# Fitting an antibody to a patchwork of rings and charges

A surface that mixes aromatic rings and prolines with acidic and basic side chains poses an awkward chemical problem: a binder must cover the greasy parts while leaving nearby charges with a partner or access to water. Our site is such a surface, on the catalytic domain of probable L,D-transpeptidase 3 from Mycobacterium tuberculosis.

The target sequence: VVGVASISQHTFTVSIDGVEEGPPPPLPAPHHRVHFGEDGVMPASMGRPEYPTPVGSYTVLSKERSVIMDSSSVGIPVDDPDGYRLSVDYAVRITSRGLYVHSAPWALPALGLENVSHGCISLSREDAEWYYNAVDIGDPVIVQ

The starting antibody Fv: VH: QITLKESGPTLVKPTQTLTLTCTFSGFSLNTVVVLLSWIRQPPGKALEWLASIDAVDFKYYNPSLKSRLTVTKDTSKNQVVLTMTNMDPVDTATYYCARFIWSSTSYWGQGTLVTVSS VL: DIQMTQSPSSLSTSVGDRVTITCRASQDIYRHLAWYQQKPGKAPKLLIYDASTLQSGVASRFSGSGSGTDFTFTISSLQPEDVATYFCQQRDKLPWTFGQGTKLEIK

The predicted pose of the binder on its target:
Amino acid sequence: VVGVASISQHTFTVSIDGVEEGPPPPLPAPHHRVHFGEDGVMPASMGRPEYPTPVGSYTVLSKERSVIMDSSSVGIPVDDPDGYRLSVDYAVRITSRGLYVHSAPWALPALGLENVSHGCISLSREDAEWYYNAVDIGDPVIVQ
Amino acid sequence: QITLKESGPTLVKPTQTLTLTCTFSGFSLNTVVVLLSWIRQPPGKALEWLASIDAVDFKYYNPSLKSRLTVTKDTSKNQVVLTMTNMDPVDTATYYCARFIWSSTSYWGQGTLVTVSS
Amino acid sequence: DIQMTQSPSSLSTSVGDRVTITCRASQDIYRHLAWYQQKPGKAPKLLIYDASTLQSGVASRFSGSGSGTDFTFTISSLQPEDVATYFCQQRDKLPWTFGQGTKLEIK
Repeated sequence: VVGVASISQHTFTVSIDGVEEGPPPPLPAPHHRVHFGEDGVMPASMGRPEYPTPVGSYTVLSKERSVIMDSSSVGIPVDDPDGYRLSVDYAVRITSRGLYVHSAPWALPALGLENVSHGCISLSREDAEWYYNAVDIGDPVIVQ
Repeated sequence: QITLKESGPTLVKPTQTLTLTCTFSGFSLNTVVVLLSWIRQPPGKALEWLASIDAVDFKYYNPSLKSRLTVTKDTSKNQVVLTMTNMDPVDTATYYCARFIWSSTSYWGQGTLVTVSS
Repeated sequence: DIQMTQSPSSLSTSVGDRVTITCRASQDIYRHLAWYQQKPGKAPKLLIYDASTLQSGVASRFSGSGSGTDFTFTISSLQPEDVATYFCQQRDKLPWTFGQGTKLEIK
């Protein structure tokens, strides 16, 4: 299973055995496609310019149903008034420093349109769950 | 120190539009994981989430009330505003402003009672 | 919408007693559940989030457990200042929904 994040296109594209899997081609408005296991193109949101998602090739290191993420990753202490600590679901880790592909319900309006994260690859809950269940440790993830 | 304070009318007539303002301090609204939210509590009943807004102006509404609700913000004044149209006596409740982190902590204002009667 | 069913609706017990309150979700919410304390005329105060994580500054006699659909809130030794209404909130899906509450009194 190969995942490819396109920072400029705001997509995460999945292929299995060289075949793209995921949502089908878009239907005319108002019918927008969101399907599992067909075209492999998922709306995504990566890091905003202040916290860019680093370009490169990665492998899946671990999978966690849920993981704690906090503001220390962007230089804000958790006990600061602007600090935060939250649980994220369907987390697929691709760096030892804590870069993930994960469910991000807070980013839903931005998926496919703009990059709003602090570096992680944000997906809808349904797409993140699908990828989480499809991917294995060692599978490649490419950020471009 | 995080604070949130609700302000607006305490008495509204049926069919009128309610406008409530939440003024907050002690934190910045600078990330999408933070939601400024409006929640109400009718006397003796459970809390009901109404609407939320984030740093990039994404807005979330309770589907059962969406046609009546508008949430906006003014970051230069540290304010979030709720507008609710066509008020009815069943809308009598204490209205709270609260700061939520998704799936995490919350901080609440003291609330303001709004009575809807003729 | 996810329905939150809380029991008991009221409870009267003695200082020093162990208190247990339960909350059941109508569908799996994993561990995305919070517990609140509310005193008359006051805003809710968060005690526990993510089912079992104690909010900063909250006394260690309060605890929470559970995942999926069944959740439990416990006060290990009731104190006079714990008289309040307690309720749960699911944080798994919008709209966020709340339990009706458990009114806790001292005999």

Binder residues carry H: or L: for the heavy or light chain, and target residues have no prefix. Numbering is sequential along each chain, without an antibody scheme. All structures and binding changes here are computed, not measured. Each design mutates the template, meaning the best design so far.

## Around W106 and its neighbours

What does H:S28R/H:F58H do to affinity? In the template, H:S28 hydrogen-bonds through its backbone to D82, and H:F58 rests against P109 and A110.

Predicted affinity hardly moves, so the template stays. H:R28 forms a salt bridge with D82, and H:H58 trades A110 for a hydrogen bond to E114. Losses elsewhere, including the backbone bond from L:D92 to R125, may offset these gains.

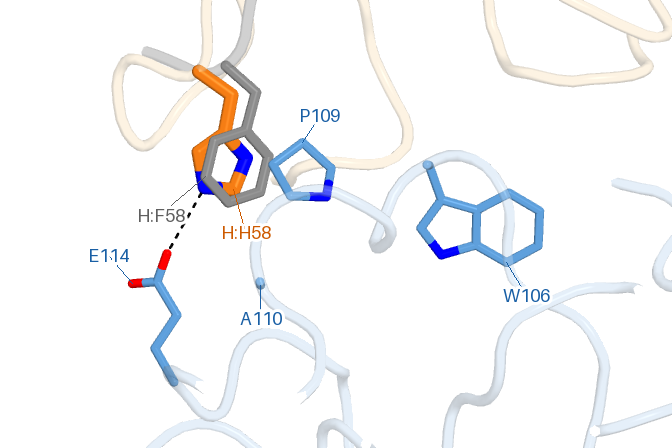
H:F58H beside W106, P109, A110 and E114, with the old side chain gray, the new one orange and target residues blue. Dashes in these pictures mark polar contacts in a single prediction; a bond that most other predictions lack is treated as absent in the text.

Does H:V33L/H:I101S enhance affinity? H:V33 nestles among Y84, L86 and W106, while H:I101 also leans on Y84.

No, predicted affinity falls sharply, and the model cannot place the binder reliably. Leucine may crowd the cluster, or serine may leave Y84 uncovered.

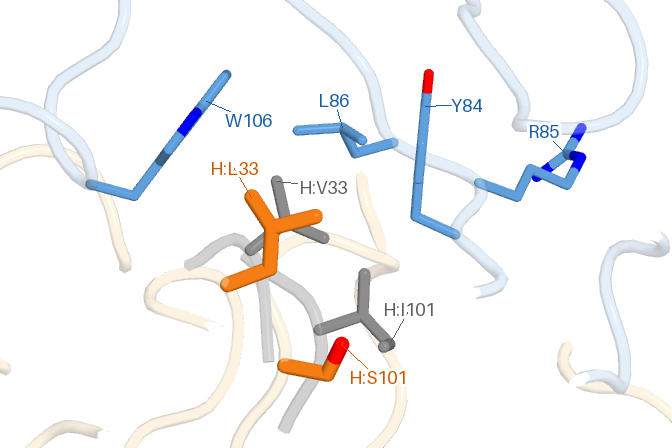
H:V33L/H:I101S with Y84, R85, L86 and W106.

Does H:N30D/H:W102Y/L:K93L make the binder stick better? The H:N30 backbone bonds to R48, H:W102 lies against P105 and W106, and L:K93 touches the similarly charged R125.

No, modelled binding is far worse, with no dependable structure. Shrinking the broad tryptophan ring could cost important packing, but any of the mutations might be responsible.

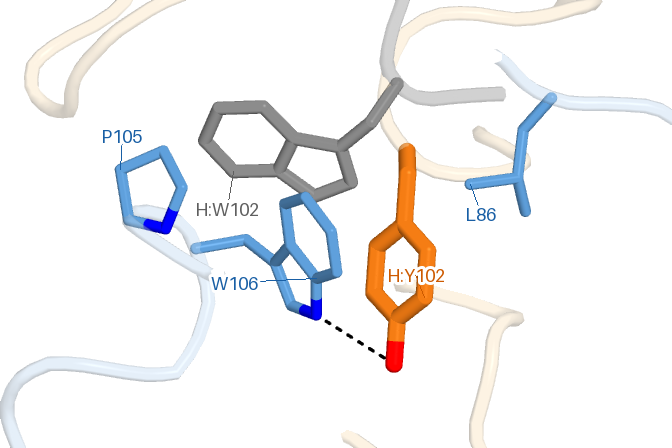
H:W102Y with L86, P105 and W106.

Does H:F58Y/L:Y30R damage the interface? H:F58 covers P109 and A110, and L:Y30 lies along R65 and S66.

Yes, predicted binding suffers badly, and no convincing complex emerges. An arginine beside R65 may be repelled, or the added hydroxyl at H:58 may fit poorly.

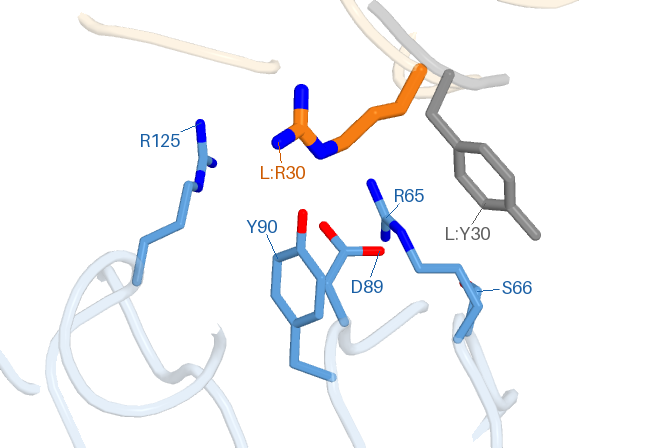
L:Y30R with R65, S66, D89, Y90 and R125.

What happens to affinity with H:W102Y/L:T53S? H:W102 meets P105 and W106, whereas L:T53 has no lasting contact.

Computed affinity drops steeply, and the binding geometry is again uncertain. The tryptophan replacement, shared with an earlier large loss, is the likelier cause, although it is not tested alone.

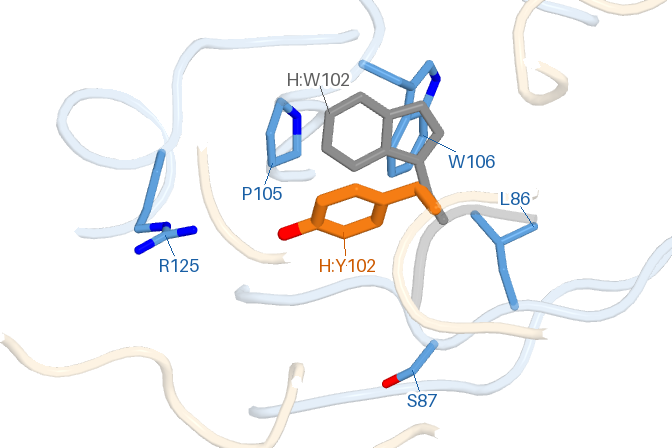
H:W102Y with L86, S87, P105, W106 and R125.

## The rings beside P109 and R65

Does H:Y60F/L:Y30F show enhanced affinity over the template? H:Y60 touches P109 and hydrogen-bonds to the W106 backbone, while L:Y30 contacts R65 and S66.

Yes, predicted affinity improves, and this design becomes the template. Both phenylalanines keep their packing, while the bond to W106 disappears and L:K93 eases away from R125. These contacts do not clearly explain the gain.

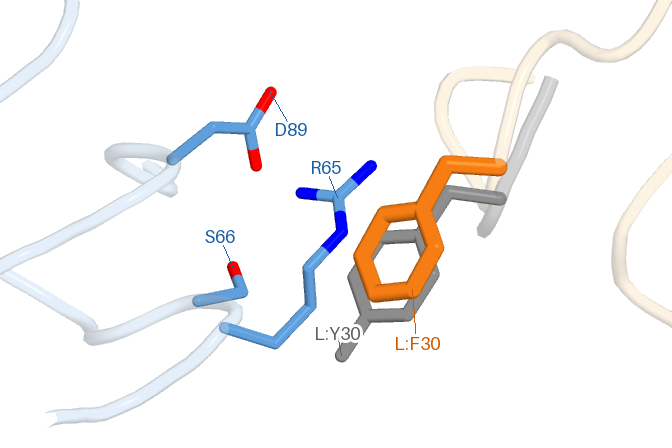
L:Y30F with R65, S66 and D89.

Does H:T31I/H:R99W/L:F30Y tighten the binder's hold? H:T31 grazes H118, H:R99 bonds to the P81 backbone, and L:F30 sits against R65 and S66.

No, modelled binding stays roughly where it was, and the mutations are dropped. H:I31 gains packing against Y84 and H118, H:W99 finds no steady partner, and L:Y30 keeps the same neighbours. Gains and losses plausibly cancel.

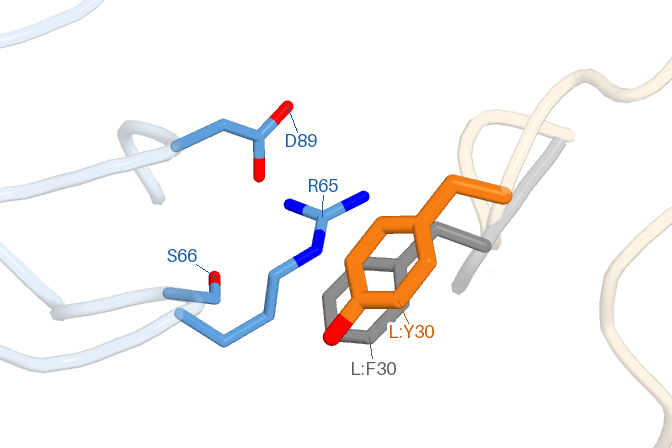
L:F30Y with R65, S66 and D89.

## CDR-H1 and the hydrophobic cluster

Does H:V32I/H:F60Y harm the interface? H:V32 touches W106 and V116, and H:F60 rests on P109.

Yes, binding is predicted to suffer. H:I32 keeps the same partners, but H:Y60 only skims the target, and H:N30 loses its backbone bond to R48. The bulkier isoleucine may nudge the binder out of position.

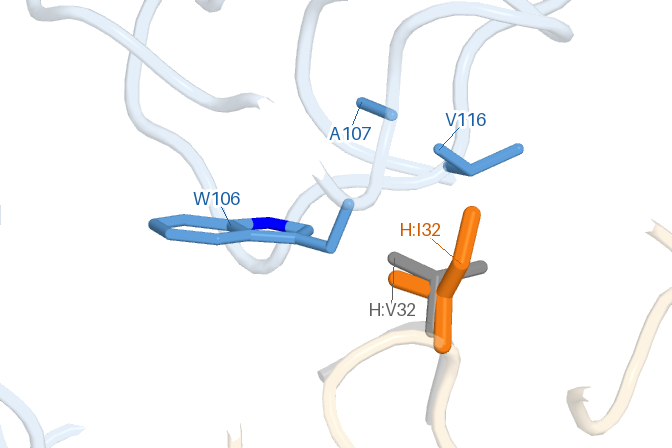
H:V32I with W106, A107 and V116.

How does H:G26L/H:V33K affect affinity? H:G26 brushes P81, and in this template H:V33 contacts Y84 and W106.

It lowers predicted affinity, so the template stands. H:L26 still only brushes P81, while H:K33 lies along Y84, L86 and W106 and hydrogen-bonds to H118. Stripping water from lysine's charge may cost more than that bond repays, though losing glycine's flexibility could also matter.

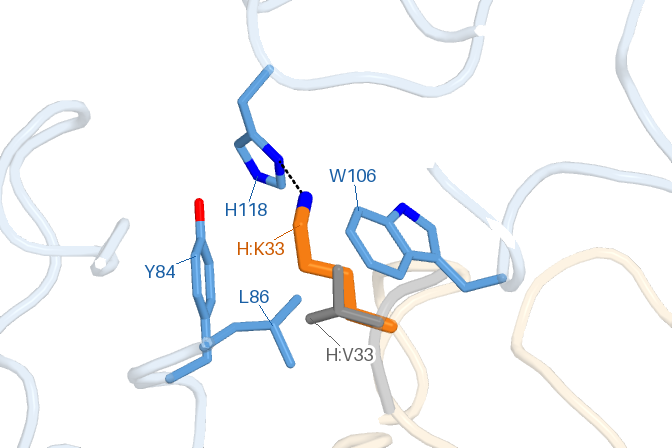
H:V33K with Y84, L86, W106 and H118.

## CDR-H2 and the stretch from P109 to E114

Is affinity enhanced by H:V56R/H:F60Y? H:V56 has no regular partner on the target, and H:F60 sits on P109.

Yes, slightly, according to the model, and both mutations enter the template. H:R56 reaches E114 to form a salt bridge, while H:Y60 simply keeps the P109 contact. The new charge pair is the likelier source of the gain.

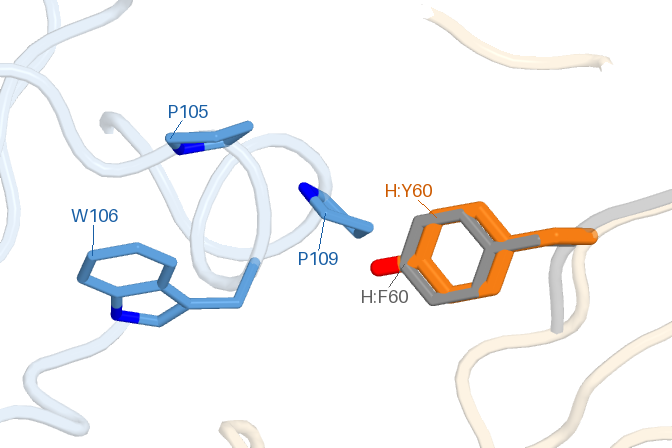
H:F60Y with P105, W106 and P109.

Does the binder stick better with H:F58H/H:S103N/L:F30Y? H:F58 covers P109 and A110, H:S103 bonds to the S87 backbone, and L:F30 touches R65 and S66.

Yes, predicted binding improves, and all three are carried forward. H:H58 retains P109 and adds a hydrogen bond to E114, while the other positions keep their partners. Histidine may suit this spot as a ring that can also donate a bond. It brought no net gain alongside H:S28R, however, so its context or companions probably matter.

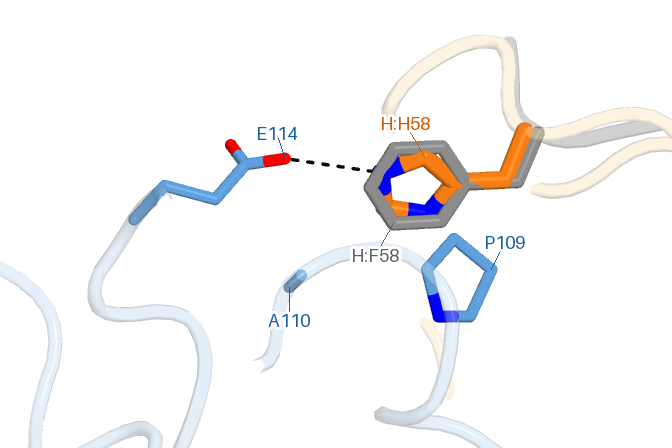
H:F58H with P109, A110 and E114.

## The polar rim

Does H:S28R/H:L36I damage the interface? H:S28 now hydrogen-bonds to D82 through both backbone and side chain, and H:L36 makes no sustained contact.

No, predicted binding benefits slightly, making this the new template. H:R28 keeps the backbone bond and adds packing and a salt bridge with D82, which probably helps. H:I36 still has no steady contact, though an indirect effect is possible.

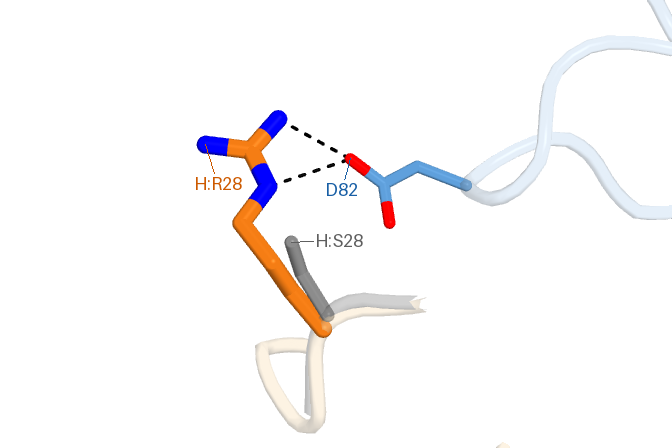
H:S28R with D82.

What does L:T53E/L:K93T do to affinity? L:T53 lacks a consistent partner, and L:K93 only grazes R125.

It leaves computed affinity about the same, and the template is retained. L:E53 forms a salt bridge with R85, while L:T93 still grazes R125. The new pair may only just repay the cost of displacing water.

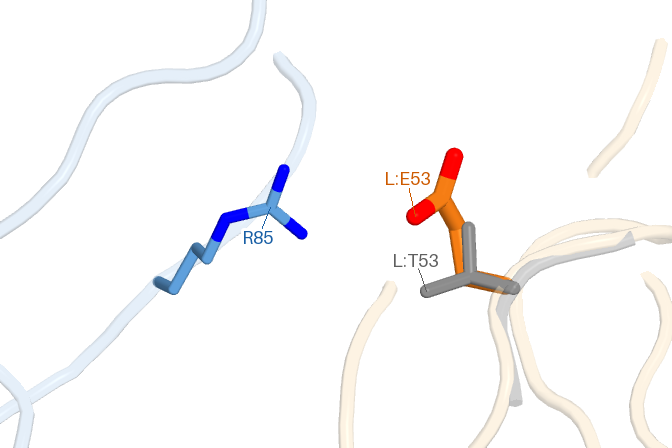
L:T53E with R85.

Does H:R56N/H:N103S enhance affinity over the template? H:R56 pairs with E114 and leans on V116, while H:N103 bonds to the S87 backbone.

No, predicted affinity diminishes, and neither mutation is kept. H:N56 still hydrogen-bonds to E114 but loses the charge pairing and V116, whereas H:S103 preserves the S87 bond. This suggests that arginine's charge and reach matter, although H:103 may contribute.

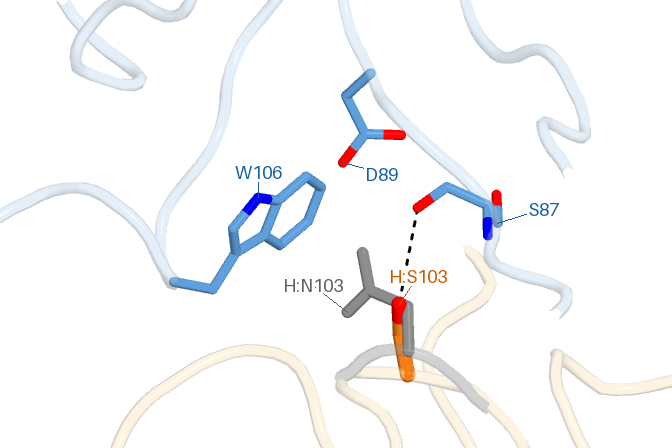
H:N103S with S87, D89 and W106.

Does H:S104Y/L:D92Y hurt the interface? H:S104 bonds to the R85 backbone and touches L86, while L:D92 holds R125 through a backbone bond and a salt bridge.

No, binding is expected to hold at about the same level, so the template stays. H:Y104 lies against Y84 and R85, and L:Y92 rests on R125 with its backbone bond intact. Added packing appears to compensate for the lost polar contacts.

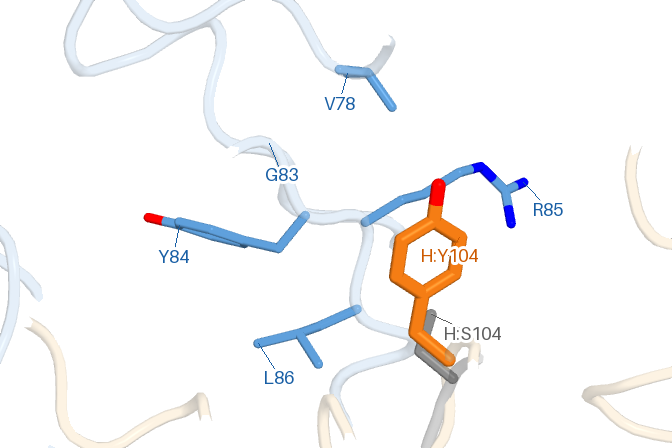
H:S104Y with V78, G83, Y84, R85 and L86.

## The whole interface

The best design carries H:S28R/H:L36I/H:V56R/H:F58H/H:S103N, with H:60 and L:30 back at their original tyrosines. It is predicted to bind far better than the starting antibody, through a confidently modelled interface.

Its sequence: VH: QITLKESGPTLVKPTQTLTLTCTFSGFRLNTVVVLISWIRQPPGKALEWLASIDARDHKYYNPSLKSRLTVTKDTSKNQVVLTMTNMDPVDTATYYCARFIWNSTSYWGQGTLVTVSS VL: DIQMTQSPSSLSTSVGDRVTITCRASQDIYRHLAWYQQKPGKAPKLLIYDASTLQSGVASRFSGSGSGTDFTFTISSLQPEDVATYFCQQRDKLPWTFGQGTKLEIK

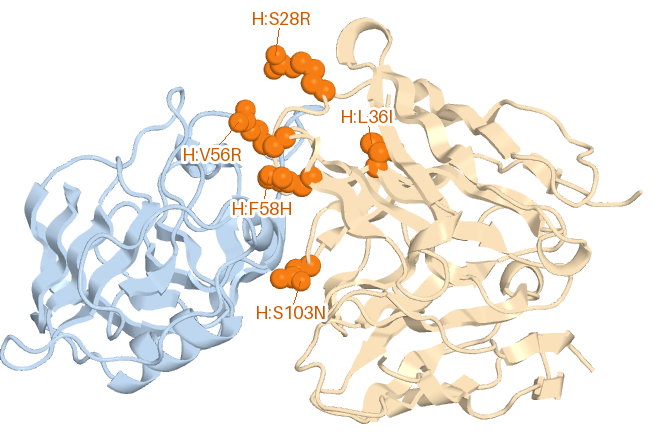
The final complex, with the target pale blue, the binder pale orange and side chains that differ from the start as orange spheres.

The predictions favor a preserved hydrophobic centre: compact valines at H:32 and H:33, isoleucine at H:101 against Y84, and tryptophan at H:102 against P105 and W106. Around it, they favor arginines at H:28 and H:56 to meet D82 and E114, histidine at H:58 between P109 and E114, and a polar H:103, asparagine in the best design, for the S87 backbone. Either tyrosine or phenylalanine can serve at H:60 and L:30. Salt bridges to the target's R85 and R125 appear to matter less.

The model disfavors designs that enlarge H:32 or H:33, put a charge at H:33, shrink H:101 or H:102, or place arginine at L:30 beside R65. Because every design changes several residues together, each of these preferences remains an inference.